# Antibody Fv swaps against a RelE/ParE family toxin

The target is a type II toxin-antitoxin system RelE/ParE family toxin from Frigoriflavimonas asaccharolytica.

Target sequence: MVGKITFTSRFIQQLDYLQQALYQEKYFSSIENVDVYIDKIYDYIEENIEKPTVRKNNQAKFKKHGKKYLKYKANQRTTWYIFFDDKDGKFLVNYIINNHSHTFSELL

Starting Fv, numbered sequentially along each chain: VH: QVQLVETGGGLVQPGGSLRLSCEASEINFSDDYMTWVRQAPGKGLEWVSLIFPDGRPYLSDSLKGRFTVSRDNSKNTMNLEMNSLRAGDTAVYYCARASDDGDIPMDVWGQGTTVTVSS VL: AIQLTQSPSSLSASVGDRVTITCQATHDLLDVLNWYQQKPGKAPKLLIYDADILHTGVPSRFSGSGFGTTFTFTISSLQPEDIATYFCHQPYLYVDIFGPGTKVEIK

Predicted structure:
Amino acid sequence: MVGKITFTSRFIQQLDYLQQALYQEKYFSSIENVDVYIDKIYDYIEENIEKPTVRKNNQAKFKKHGKKYLKYKANQRTTWYIFFDDKDGKFLVNYIINNHSHTFSELL
Amino acid sequence: QVQLVETGGGLVQPGGSLRLSCEASEINFSDDYMTWVRQAPGKGLEWVSLIFPDGRPYLSDSLKGRFTVSRDNSKNTMNLEMNSLRAGDTAVYYCARASDDGDIPMDVWGQGTTVTVSS
Amino acid sequence: AIQLTQSPSSLSASVGDRVTITCQATHDLLDVLNWYQQKPGKAPKLLIYDADILHTGVPSRFSGSGFGTTFTFTISSLQPEDIATYFCHQPYLYVDIFGPGTKVEIK
């Protein structure tokens, strides 16, 4: 249910930080490519959050960010972990990290 | 059926050069991440280089300046140019691929080509 | 630098035994750790990726687990064809890091 996904201000701030970091480090050839990269993260969440392949979050250090998570392999080198909760068909997306730095919001 | 074949190995003297090639068949090479991994006799696996689908190359820090990796997507090939070879470069050299459109890491490996650096 | 270690470096066990290999990382890998099998004279073969996902065609006696810095690989009932060296592997940024390998033999 696309219209039933809520993103917390923390999650939005994390993606805004990621966007700024990608601009500054020039990981992509253009600003438009950075925006497409961020849009793909949001698109992945929308397309996959209702699928049975979502994972239960059993890790103590991430427990506060939600009971479930999505894995988005953006490419062969970068995997995003997106933590969320669901109630009554609605989804609250709380937190994101990657396999290079799990304290993402503090590193960029 | 997906296959990778390495060629270009052989016996070379210290200071010499070799060019290794990895040819891919029956796979979509242009989407693949391609990797060189070497294994000295009786030793473990050592990463040599990675080249992205778009041609961005990365090499092991210890091999930068001596080795270069490239790809030609129109010929389904990846190449490893090895210069200033040393005895420590003696190994079996494998190529491997990971598809960009899948979640699976290096799942296809060649059988390897042997490089021997000996005086 | 990121390093992987494996224990034991070698082991010998009987057919039917349960075998466990440990991989230890210097950095938190989350679940991005893979296991490869290499039989003598052959290229490596992917068995398990992302800590616990069995690659297509790999027998169910192989399994993996772990998250963070410690990962385990298990053969539930060792078979003669499982004689090999087993490597853990981690793709990090632009680099592929391999553990030193664990040689598994039959008594």
């Amino acid at each position: 249910m696309v219209g039933k996904i809520t993103f917390t201000s923390r999650f939005i701030q994390q993606l805004d930080y990621l966007q700024q970091a990608l601009y500054q480090e020039k990981y992509f050839s253009s600003i438009e490519n950075v925006d497409v990269y961020i849009d793909k993260i949001y698109d992945y969440i929308e397309e996959n959050i209702e699928k049975p392949t979502v994972r239960k979050n059993n890790q103590a250090k991430f427990k506060k960010h939600g009971k479930k998570y999505l894995k988005y392999k953006a490419n062969q080198r970068t995997t995003w972990y997106i933590f969320f909760d669901d109630k009554d068909g609605k989804f609250l997306v709380n937190y994101i990290i990657n396999n290079h730095s799990h304290t993402f919001s503090e590193l960029l | 059926q997906v296959q990778l074949v390495e060629t270009g190995g052989g016996l070379v003297q210290p200071g010499g050069s070799l060019r290794l090639s990895c040819e891919a068949s029956e796979i979509n090479f242009s989407d693949d991440y391609m990797t060189w991994v070497r294994q000295a006799p009786g030793k473990g696996l050592e990463w040599v280089s990675l080249i992205f689908p778009d041609g961005r190359p990365y090499l092991s820090d210890s091999l930068k300046g001596r080795f270069t990796v490239s790809r030609d997507n129109s010929k389904n090939t990846m190449n490893l140019e090895m210069n200033s070879l040393r005895a420590g470069d003696t190994a079996v050299y494998y190529c491997a691929r990971a598809s960009d459109d899948g979640d699976i890491p290096m799942d296809v490996w060649g059988q390897g080509t042997t490089v021997t650096v000996s005086s | 630098a990121i390093q992987l270690t494996q224990s034991p470096s070698s082991l010998s066990a009987s057919v039917g035994d349960r075998v466990t290999i440990t991989c230890q990382a210097t950095h938190d890998l989350l679940d991005v750790l893979n296991w490869y099998q290499q039989k003598p004279g052959k290229a490596p073969k992917l068995l398990i990726y992302d800590a616990d996902i069995l690659h297509t065609g790999v027998p169910s006696r192989f399994s993996g687990s772990g998250f963070g810095t410690t990962f385990t690989f298990t053969i539930s009932s060792l078979q003669p064809e499982d004689i090999a060296t087993y490597f853990c592997h981690q793709p990090y940024l632009y680099v592929d890091i391999f553990g030193p390998g664990t040689k598994v033999e039959i008594k």

All structures and binding changes described here are computational predictions, and none has been checked by measurement.

## Round 1: heavy-chain Asp100 to Glu

Asp100 lies in CDR-H3 and has no assignable contacts, because the starting design cannot be placed reliably on the target. Introducing Glu is predicted to lower affinity. The longer acidic side chain leaves the placement uncertain, and the swap is dropped.

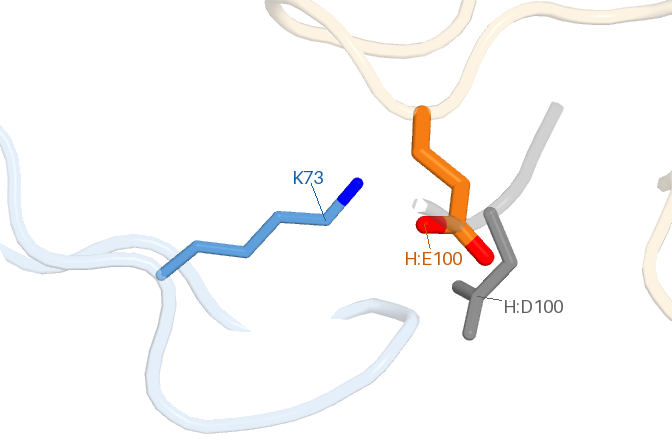
Heavy-chain Asp100 (gray) to Glu (orange) near target Lys73 (blue), with the old binder overlaid on the new pose. These views use one predicted model apiece and draw its polar contacts as dashes; the text goes by what most predictions agree on, which may be fewer bonds.

## Round 2: heavy-chain Ile104 to Gly

This swap removes a hydrophobic CDR-H3 side chain whose partners are unknown. Modelled engagement of the target wanes. No dependable binding mode emerges to explain why, and Ile104 stays.

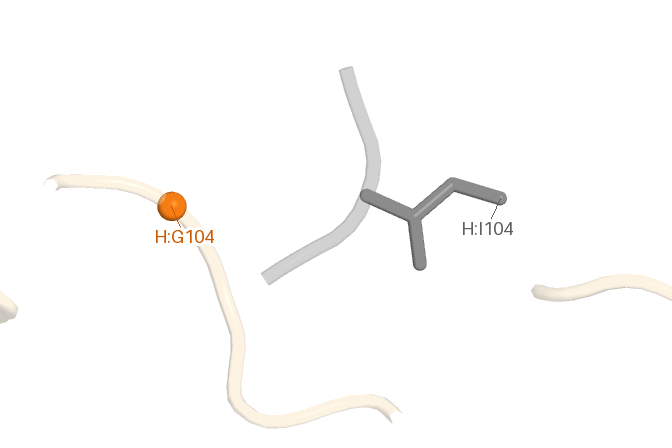
Heavy-chain Ile104 to Gly, with the old binder overlaid on the new pose and no target residue near enough to draw.

## Round 3: heavy-chain Ser99 to Leu

Ser99, also in CDR-H3 and without defined contacts, is exchanged for a larger, nonpolar residue. Compared with the starting design, Leu produces looser predicted binding. The complex remains unresolved, so Ser99 is retained without a structural explanation.

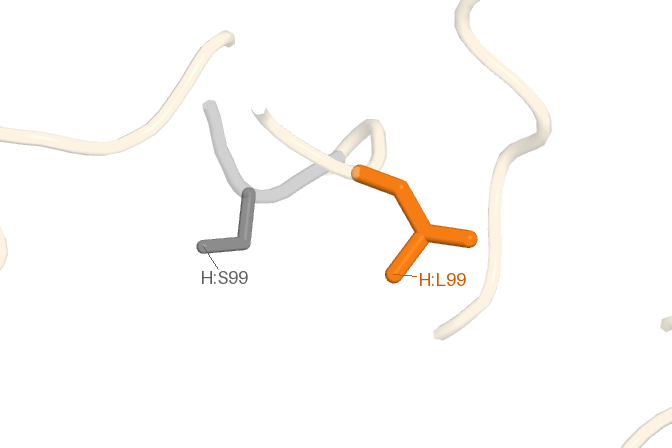
Heavy-chain Ser99 to Leu, with the old binder overlaid on the new pose and no target residue within drawing range.

## Round 4: light-chain Ile53 to Gln

Ile53 in CDR-L2, likewise without known partners, becomes polar. The variant is predicted to associate less readily than the starting design. Its position on the target is still uncertain, and the swap is discarded.

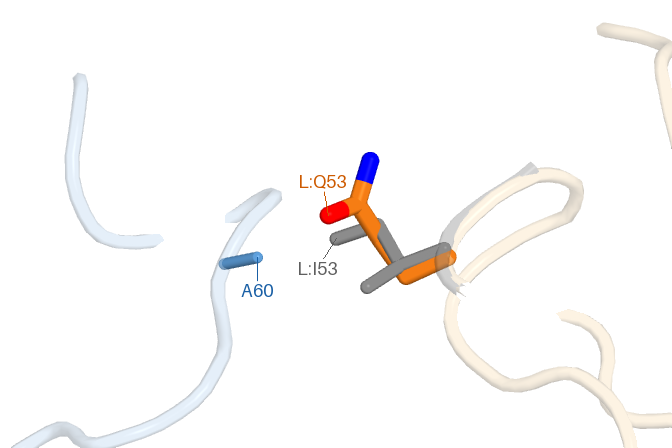
Light-chain Ile53 to Gln near target Ala60, with the old binder overlaid on the new pose.

## Round 5: light-chain Tyr92 to Gly

Tyr92 is a bulky CDR-L3 residue with no established contacts. Introducing Gly greatly raises predicted affinity, and this becomes the best design so far.

The Fv now adopts a well-defined pose, with the Gly92 backbone hydrogen-bonded to target Arg77. Glycine's small size and conformational freedom may help CDR-L3 settle against this target loop.

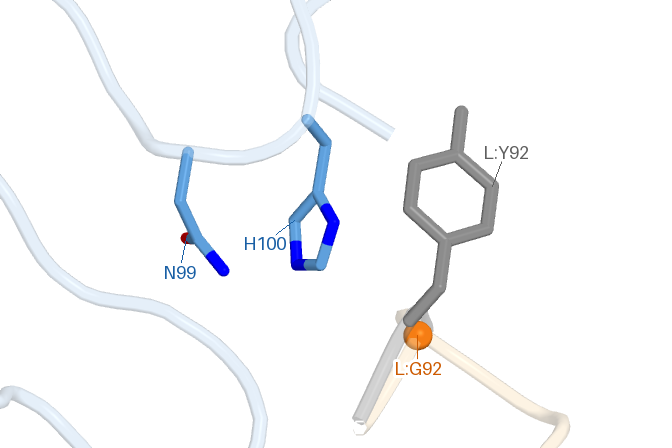
Light-chain Tyr92 to Gly, with target Asn99 and His100.

## Round 6: light-chain Asp50 to Gly

Asp50 in CDR-L2 forms salt bridges with Lys71 and Lys73 on a target strand. Predicted engagement by the Gly variant weakens. Gly50 makes no lasting contact, suggesting that these lysines need an acidic partner. Asp50 stays.

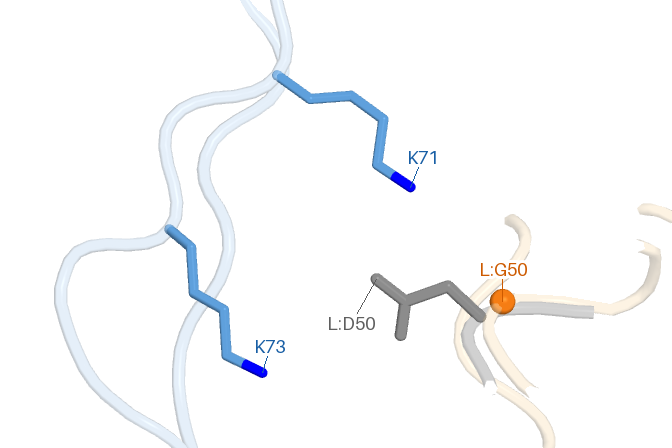
Light-chain Asp50 to Gly, with target Lys71 and Lys73.

## Round 7: heavy-chain Asp100 to Tyr

In the best design so far, Asp100 only grazes target Asn75 and Gln76. Tyr produces roughly equivalent predicted binding and is not adopted.

Tyr100 rests against Asn75 and forms a backbone-to-backbone hydrogen bond with Gln76. However, heavy-chain Ser99, Gly102 and Ile104 lose their backbone hydrogen bonds to Gln76, so the gains and losses may cancel.

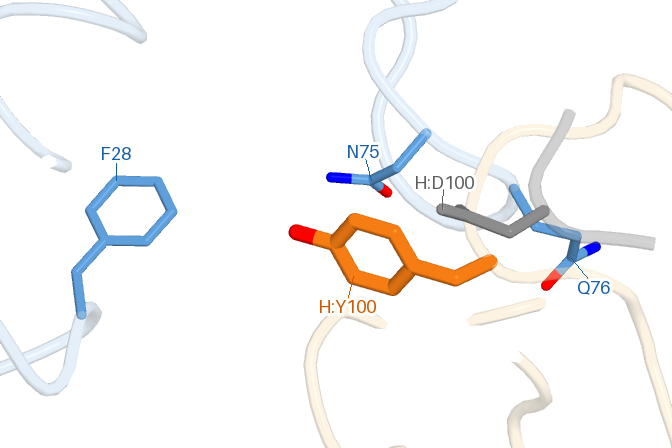
Heavy-chain Asp100 to Tyr, with target Phe28, Asn75 and Gln76.

## Round 8: heavy-chain Asp103 to Gly

Asp103 in CDR-H3 lies against target Lys73 and hydrogen-bonds to it through its backbone. The Gly variant is expected to associate about as readily as the best design so far and is not kept.

Gly103 only brushes Lys73 and Gln76. Heavy-chain Gly102 loses its bond to Gln76, while light-chain Tyr94 gains contact with target Tyr27. The acidic side chain appears dispensable here.

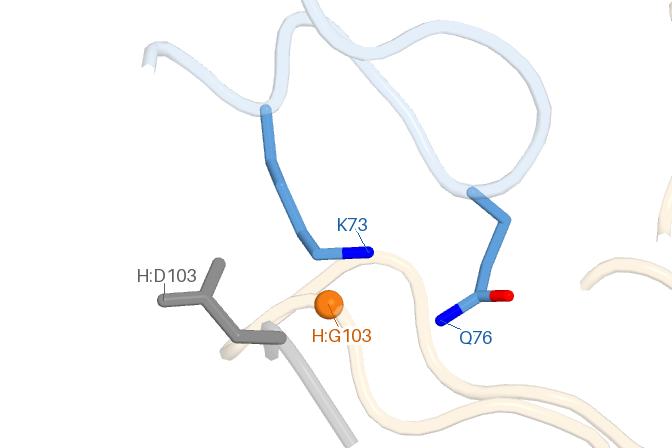
Heavy-chain Asp103 to Gly, with target Lys73 and Gln76.

## Round 9: light-chain Leu93 to Asn

Leu93 in CDR-L3 packs against target His100. Introducing Asn lowers predicted affinity, so Leu93 remains.

Asn93 still touches His100, hydrogen-bonds to target Glu106 and adds a backbone bond to Arg77. Light-chain Asp31 gains packing with target Lys71, but light-chain Val95 loses its backbone bond to Arg77 and framework Phe67 leaves target Phe62. The new polar contacts, which carry a desolvation cost, may not make up for leucine's nonpolar packing.

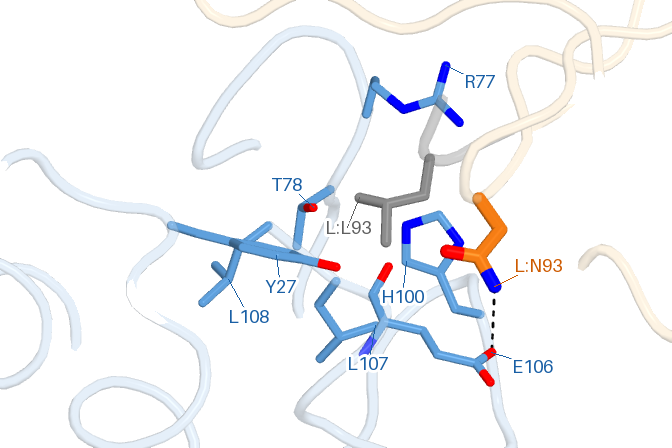
Light-chain Leu93 to Asn, with target residues including Arg77, His100 and Glu106.

## Round 10: light-chain Asp31 to Leu

Asp31 in CDR-L1 forms salt bridges with target Arg55 and Lys71, and both hydrogen-bonds to and packs against Tyr81. With Leu, modelled engagement falls sharply, and the swap is rejected.

The Fv no longer has a reliable pose. Leucine is similar in size but offers neither charge nor side-chain hydrogen bonds, which suggests that the carboxylate anchors the interface.

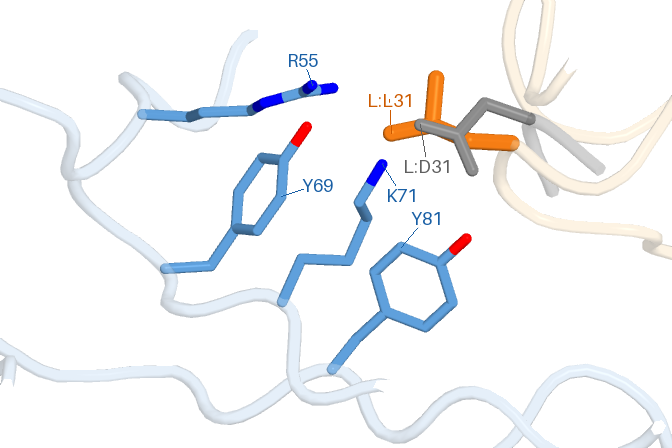
Light-chain Asp31 to Leu, with target Arg55, Tyr69, Lys71 and Tyr81.

## Round 11: heavy-chain Asp103 to Pro

Asp103 still packs against target Lys73 and makes a backbone hydrogen bond to it. Pro produces tighter predicted binding, giving a new best design so far.

Pro103 keeps the backbone bond without the packing. Heavy-chain Asp100 gains a hydrogen bond to the target's Gln76 backbone, while light-chain Phe67 loses contact with target Phe62. Since Gly here made little predicted difference, the benefit probably comes from proline restraining CDR-H3 rather than from removing the charge.

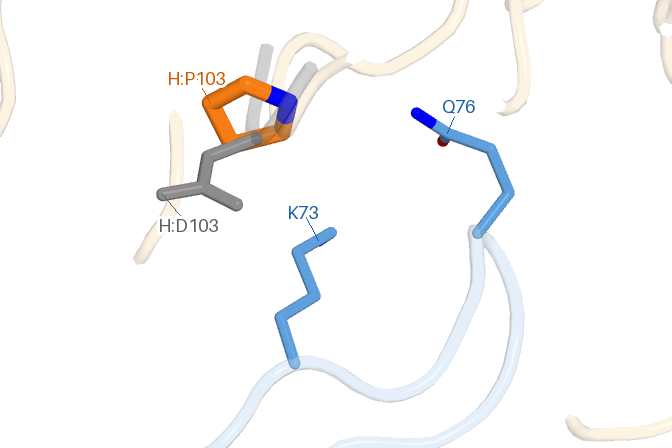
Heavy-chain Asp103 to Pro, with target Lys73 and Gln76.

## Round 12: heavy-chain Ala98 to Glu

Ala98, near the base of CDR-H3, sits against target Gln76. The Glu variant is predicted to associate less readily than the best design so far and is set aside.

Glu98 keeps that contact, adds a backbone bond to Gln76 and forms a salt bridge with target Arg77. Light-chain Asp50 also gains a salt bridge to target Lys73. Yet heavy-chain Asp100 and Gly102 lose their hydrogen bonds to Gln76, and Pro103 loses its bond to Lys73. The larger side chain seems to disturb the loop's fit.

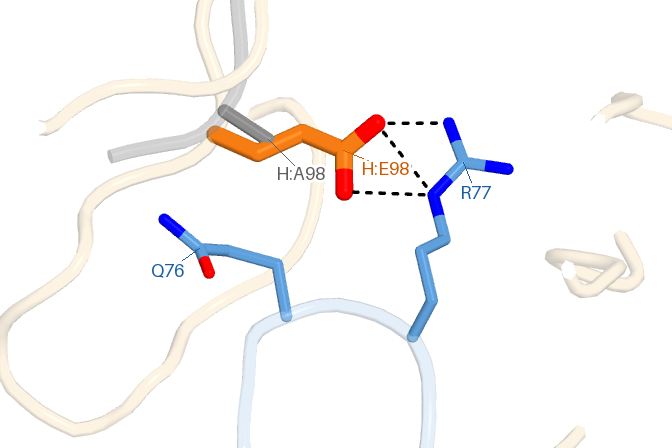
Heavy-chain Ala98 to Glu, with target Gln76 and Arg77.

## Round 13: heavy-chain Phe52 to Leu

Phe52 in CDR-H2 leans on target Arg77. Introducing Leu leaves predicted affinity about the same, and Phe52 is retained.

Leu52 has no persistent target contact, but light-chain Pro91 now meets Arg77 and light-chain Phe67 regains target Phe62. The ring's contribution appears small or easily replaced.

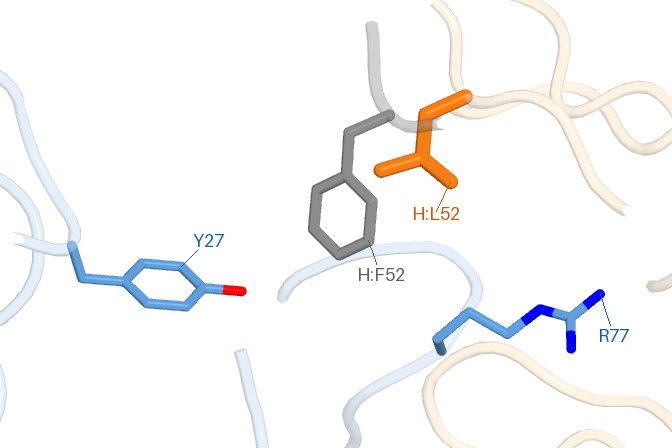
Heavy-chain Phe52 to Leu, with target Tyr27 and Arg77.

## Round 14: heavy-chain Leu50 to Lys

Leu50 in CDR-H2 also packs against target Arg77. Predicted engagement by the Lys variant drops steeply, and the swap is discarded.

The complex loses its defined pose. A likely cause is that a positive charge beside the arginine replaces nonpolar contact with repulsion.

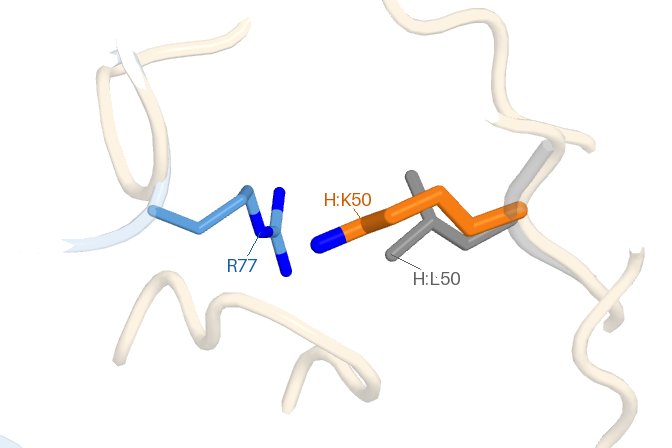
Heavy-chain Leu50 to Lys near target Arg77, with the variant overlaid on the earlier design's pose.

## Round 15: light-chain Gly92 to Tyr

Gly92 makes a backbone hydrogen bond to target Arg77, and this swap restores the original residue in a design that now carries heavy-chain Pro103. Tyr produces looser predicted binding, so Gly92 stays.

This time a pose survives, with Tyr92 against target His100, but its backbone bond to Arg77 is absent. Heavy-chain Tyr33 loses contact with Arg77 and heavy-chain Asp100 loses its bond to target Gln76, although light-chain Pro91 reaches Arg77. As in round 5, glycine seems to allow a better fit around this loop.

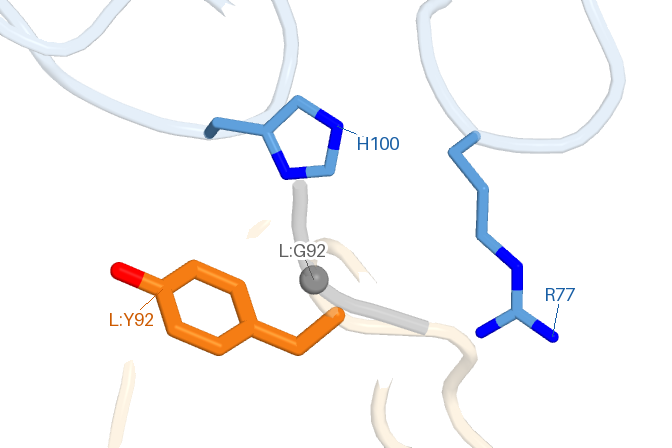
Light-chain Gly92 to Tyr, with target Arg77 and His100.

## Round 16: light-chain Val32 to Ile

Val32 in CDR-L1 touches target Asn99. The Ile variant is predicted to associate more readily and becomes the best design so far.

Ile32 keeps Asn99 and also reaches Thr79 and Tyr81 on a target strand. Its extra carbon probably fills spare room while preserving valine's branched shape.

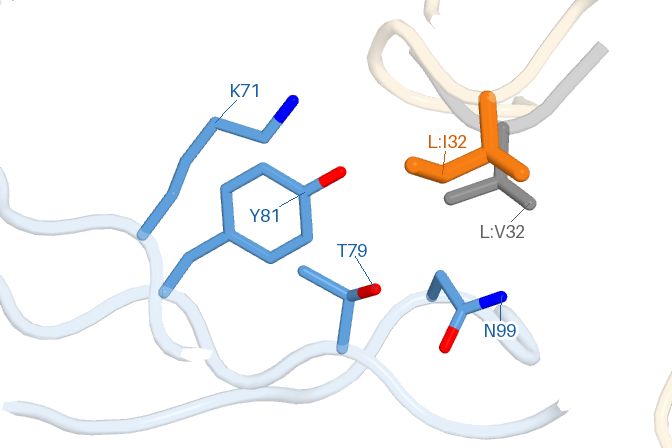
Light-chain Val32 to Ile, with target Lys71, Thr79, Tyr81 and Asn99.

## Round 17: light-chain Leu30 to Phe

Leu30 in CDR-L1 occupies a hydrophobic patch formed by target Phe62, Tyr81 and Ile97. Introducing Phe raises predicted affinity, and the swap is carried forward.

Phe30 holds these contacts and extends to target Asn98 and Asn99. Light-chain Asp28 and Leu93 gain packing with target His102 and Phe104, respectively, while light-chain Ile32 leaves Tyr81 and heavy-chain Phe52 leaves Arg77. The broad ring plausibly covers this aromatic-rich patch more completely.

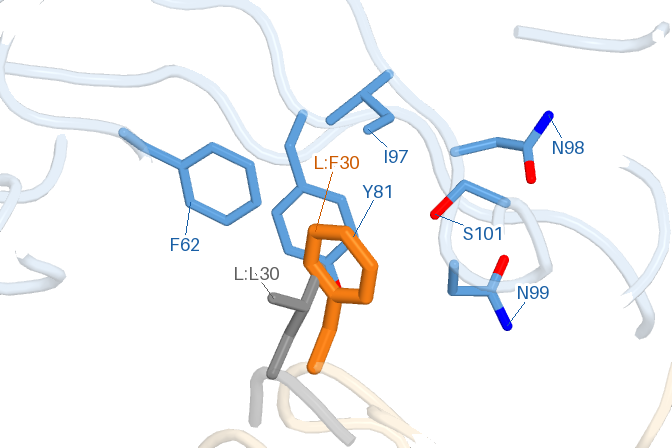
Light-chain Leu30 to Phe, with target Phe62, Tyr81, Ile97, Asn98, Asn99 and Ser101.

## Round 18: heavy-chain Pro105 to Glu

Pro105 in CDR-H3 makes only glancing contact with target Gln76. Modelled engagement by the Glu variant weakens greatly, so Pro105 is kept.

Glu105 is just as marginal a contact, and light-chain Pro91 gains packing with target Arg77. However, heavy-chain Asp100 and Ile104 lose their hydrogen bonds to Gln76, and Pro103 loses its bond to target Lys73. Pro105 probably matters by shaping the loop for its neighbors.

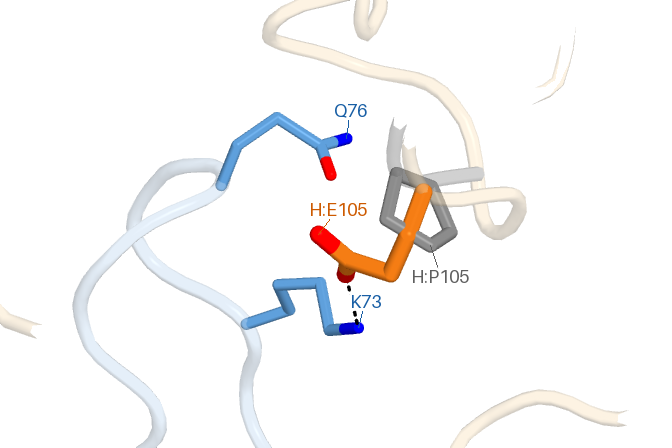
Heavy-chain Pro105 to Glu, with target Lys73 and Gln76.

## The final design and what the target favors

The best design overall is that of round 17, combining light-chain Tyr92 to Gly, Val32 to Ile and Leu30 to Phe with heavy-chain Asp103 to Pro. It has a well-defined modelled interface and is predicted to bind far better than the starting Fv.

Final sequence: VH: QVQLVETGGGLVQPGGSLRLSCEASEINFSDDYMTWVRQAPGKGLEWVSLIFPDGRPYLSDSLKGRFTVSRDNSKNTMNLEMNSLRAGDTAVYYCARASDDGPIPMDVWGQGTTVTVSS VL: AIQLTQSPSSLSASVGDRVTITCQATHDLFDILNWYQQKPGKAPKLLIYDADILHTGVPSRFSGSGFGTTFTFTISSLQPEDIATYFCHQPGLYVDIFGPGTKVEIK

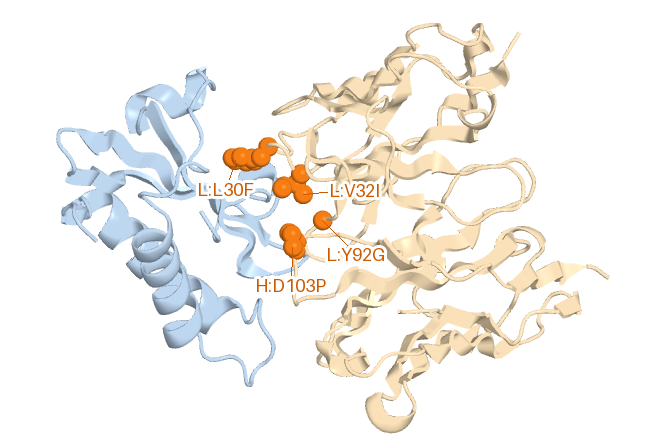
The whole final complex, with the target pale blue, the binder pale orange and side chains that differ from the start as orange spheres.

The predictions favor acidic light-chain residues opposite the target's basic side chains: Asp31 for Arg55 and Lys71, and Asp50 for Lys71. In the final model, light-chain Asp28 and Asp96 also pair with target Lys61 and Arg77, though neither was varied. Nonpolar side chains are favored nearby, with light-chain Phe30 on the target's Phe62, Tyr81 and Ile97, Ile32 on Thr79 and Asn99, and Leu93 on His100 and Phe104.

The target's Gln76–Arg77 loop is held largely by binder backbone hydrogen bonds. Here the predictions favor small residues at light-chain 92 (Gly) and heavy-chain 98 (Ala), rigid prolines at heavy-chain 103 and 105, and nonpolar Leu at heavy-chain 50. They argue against removing the light-chain carboxylates at 31 and 50, placing a positive charge beside Arg77, or adding polar contacts at the expense of the existing loop fit.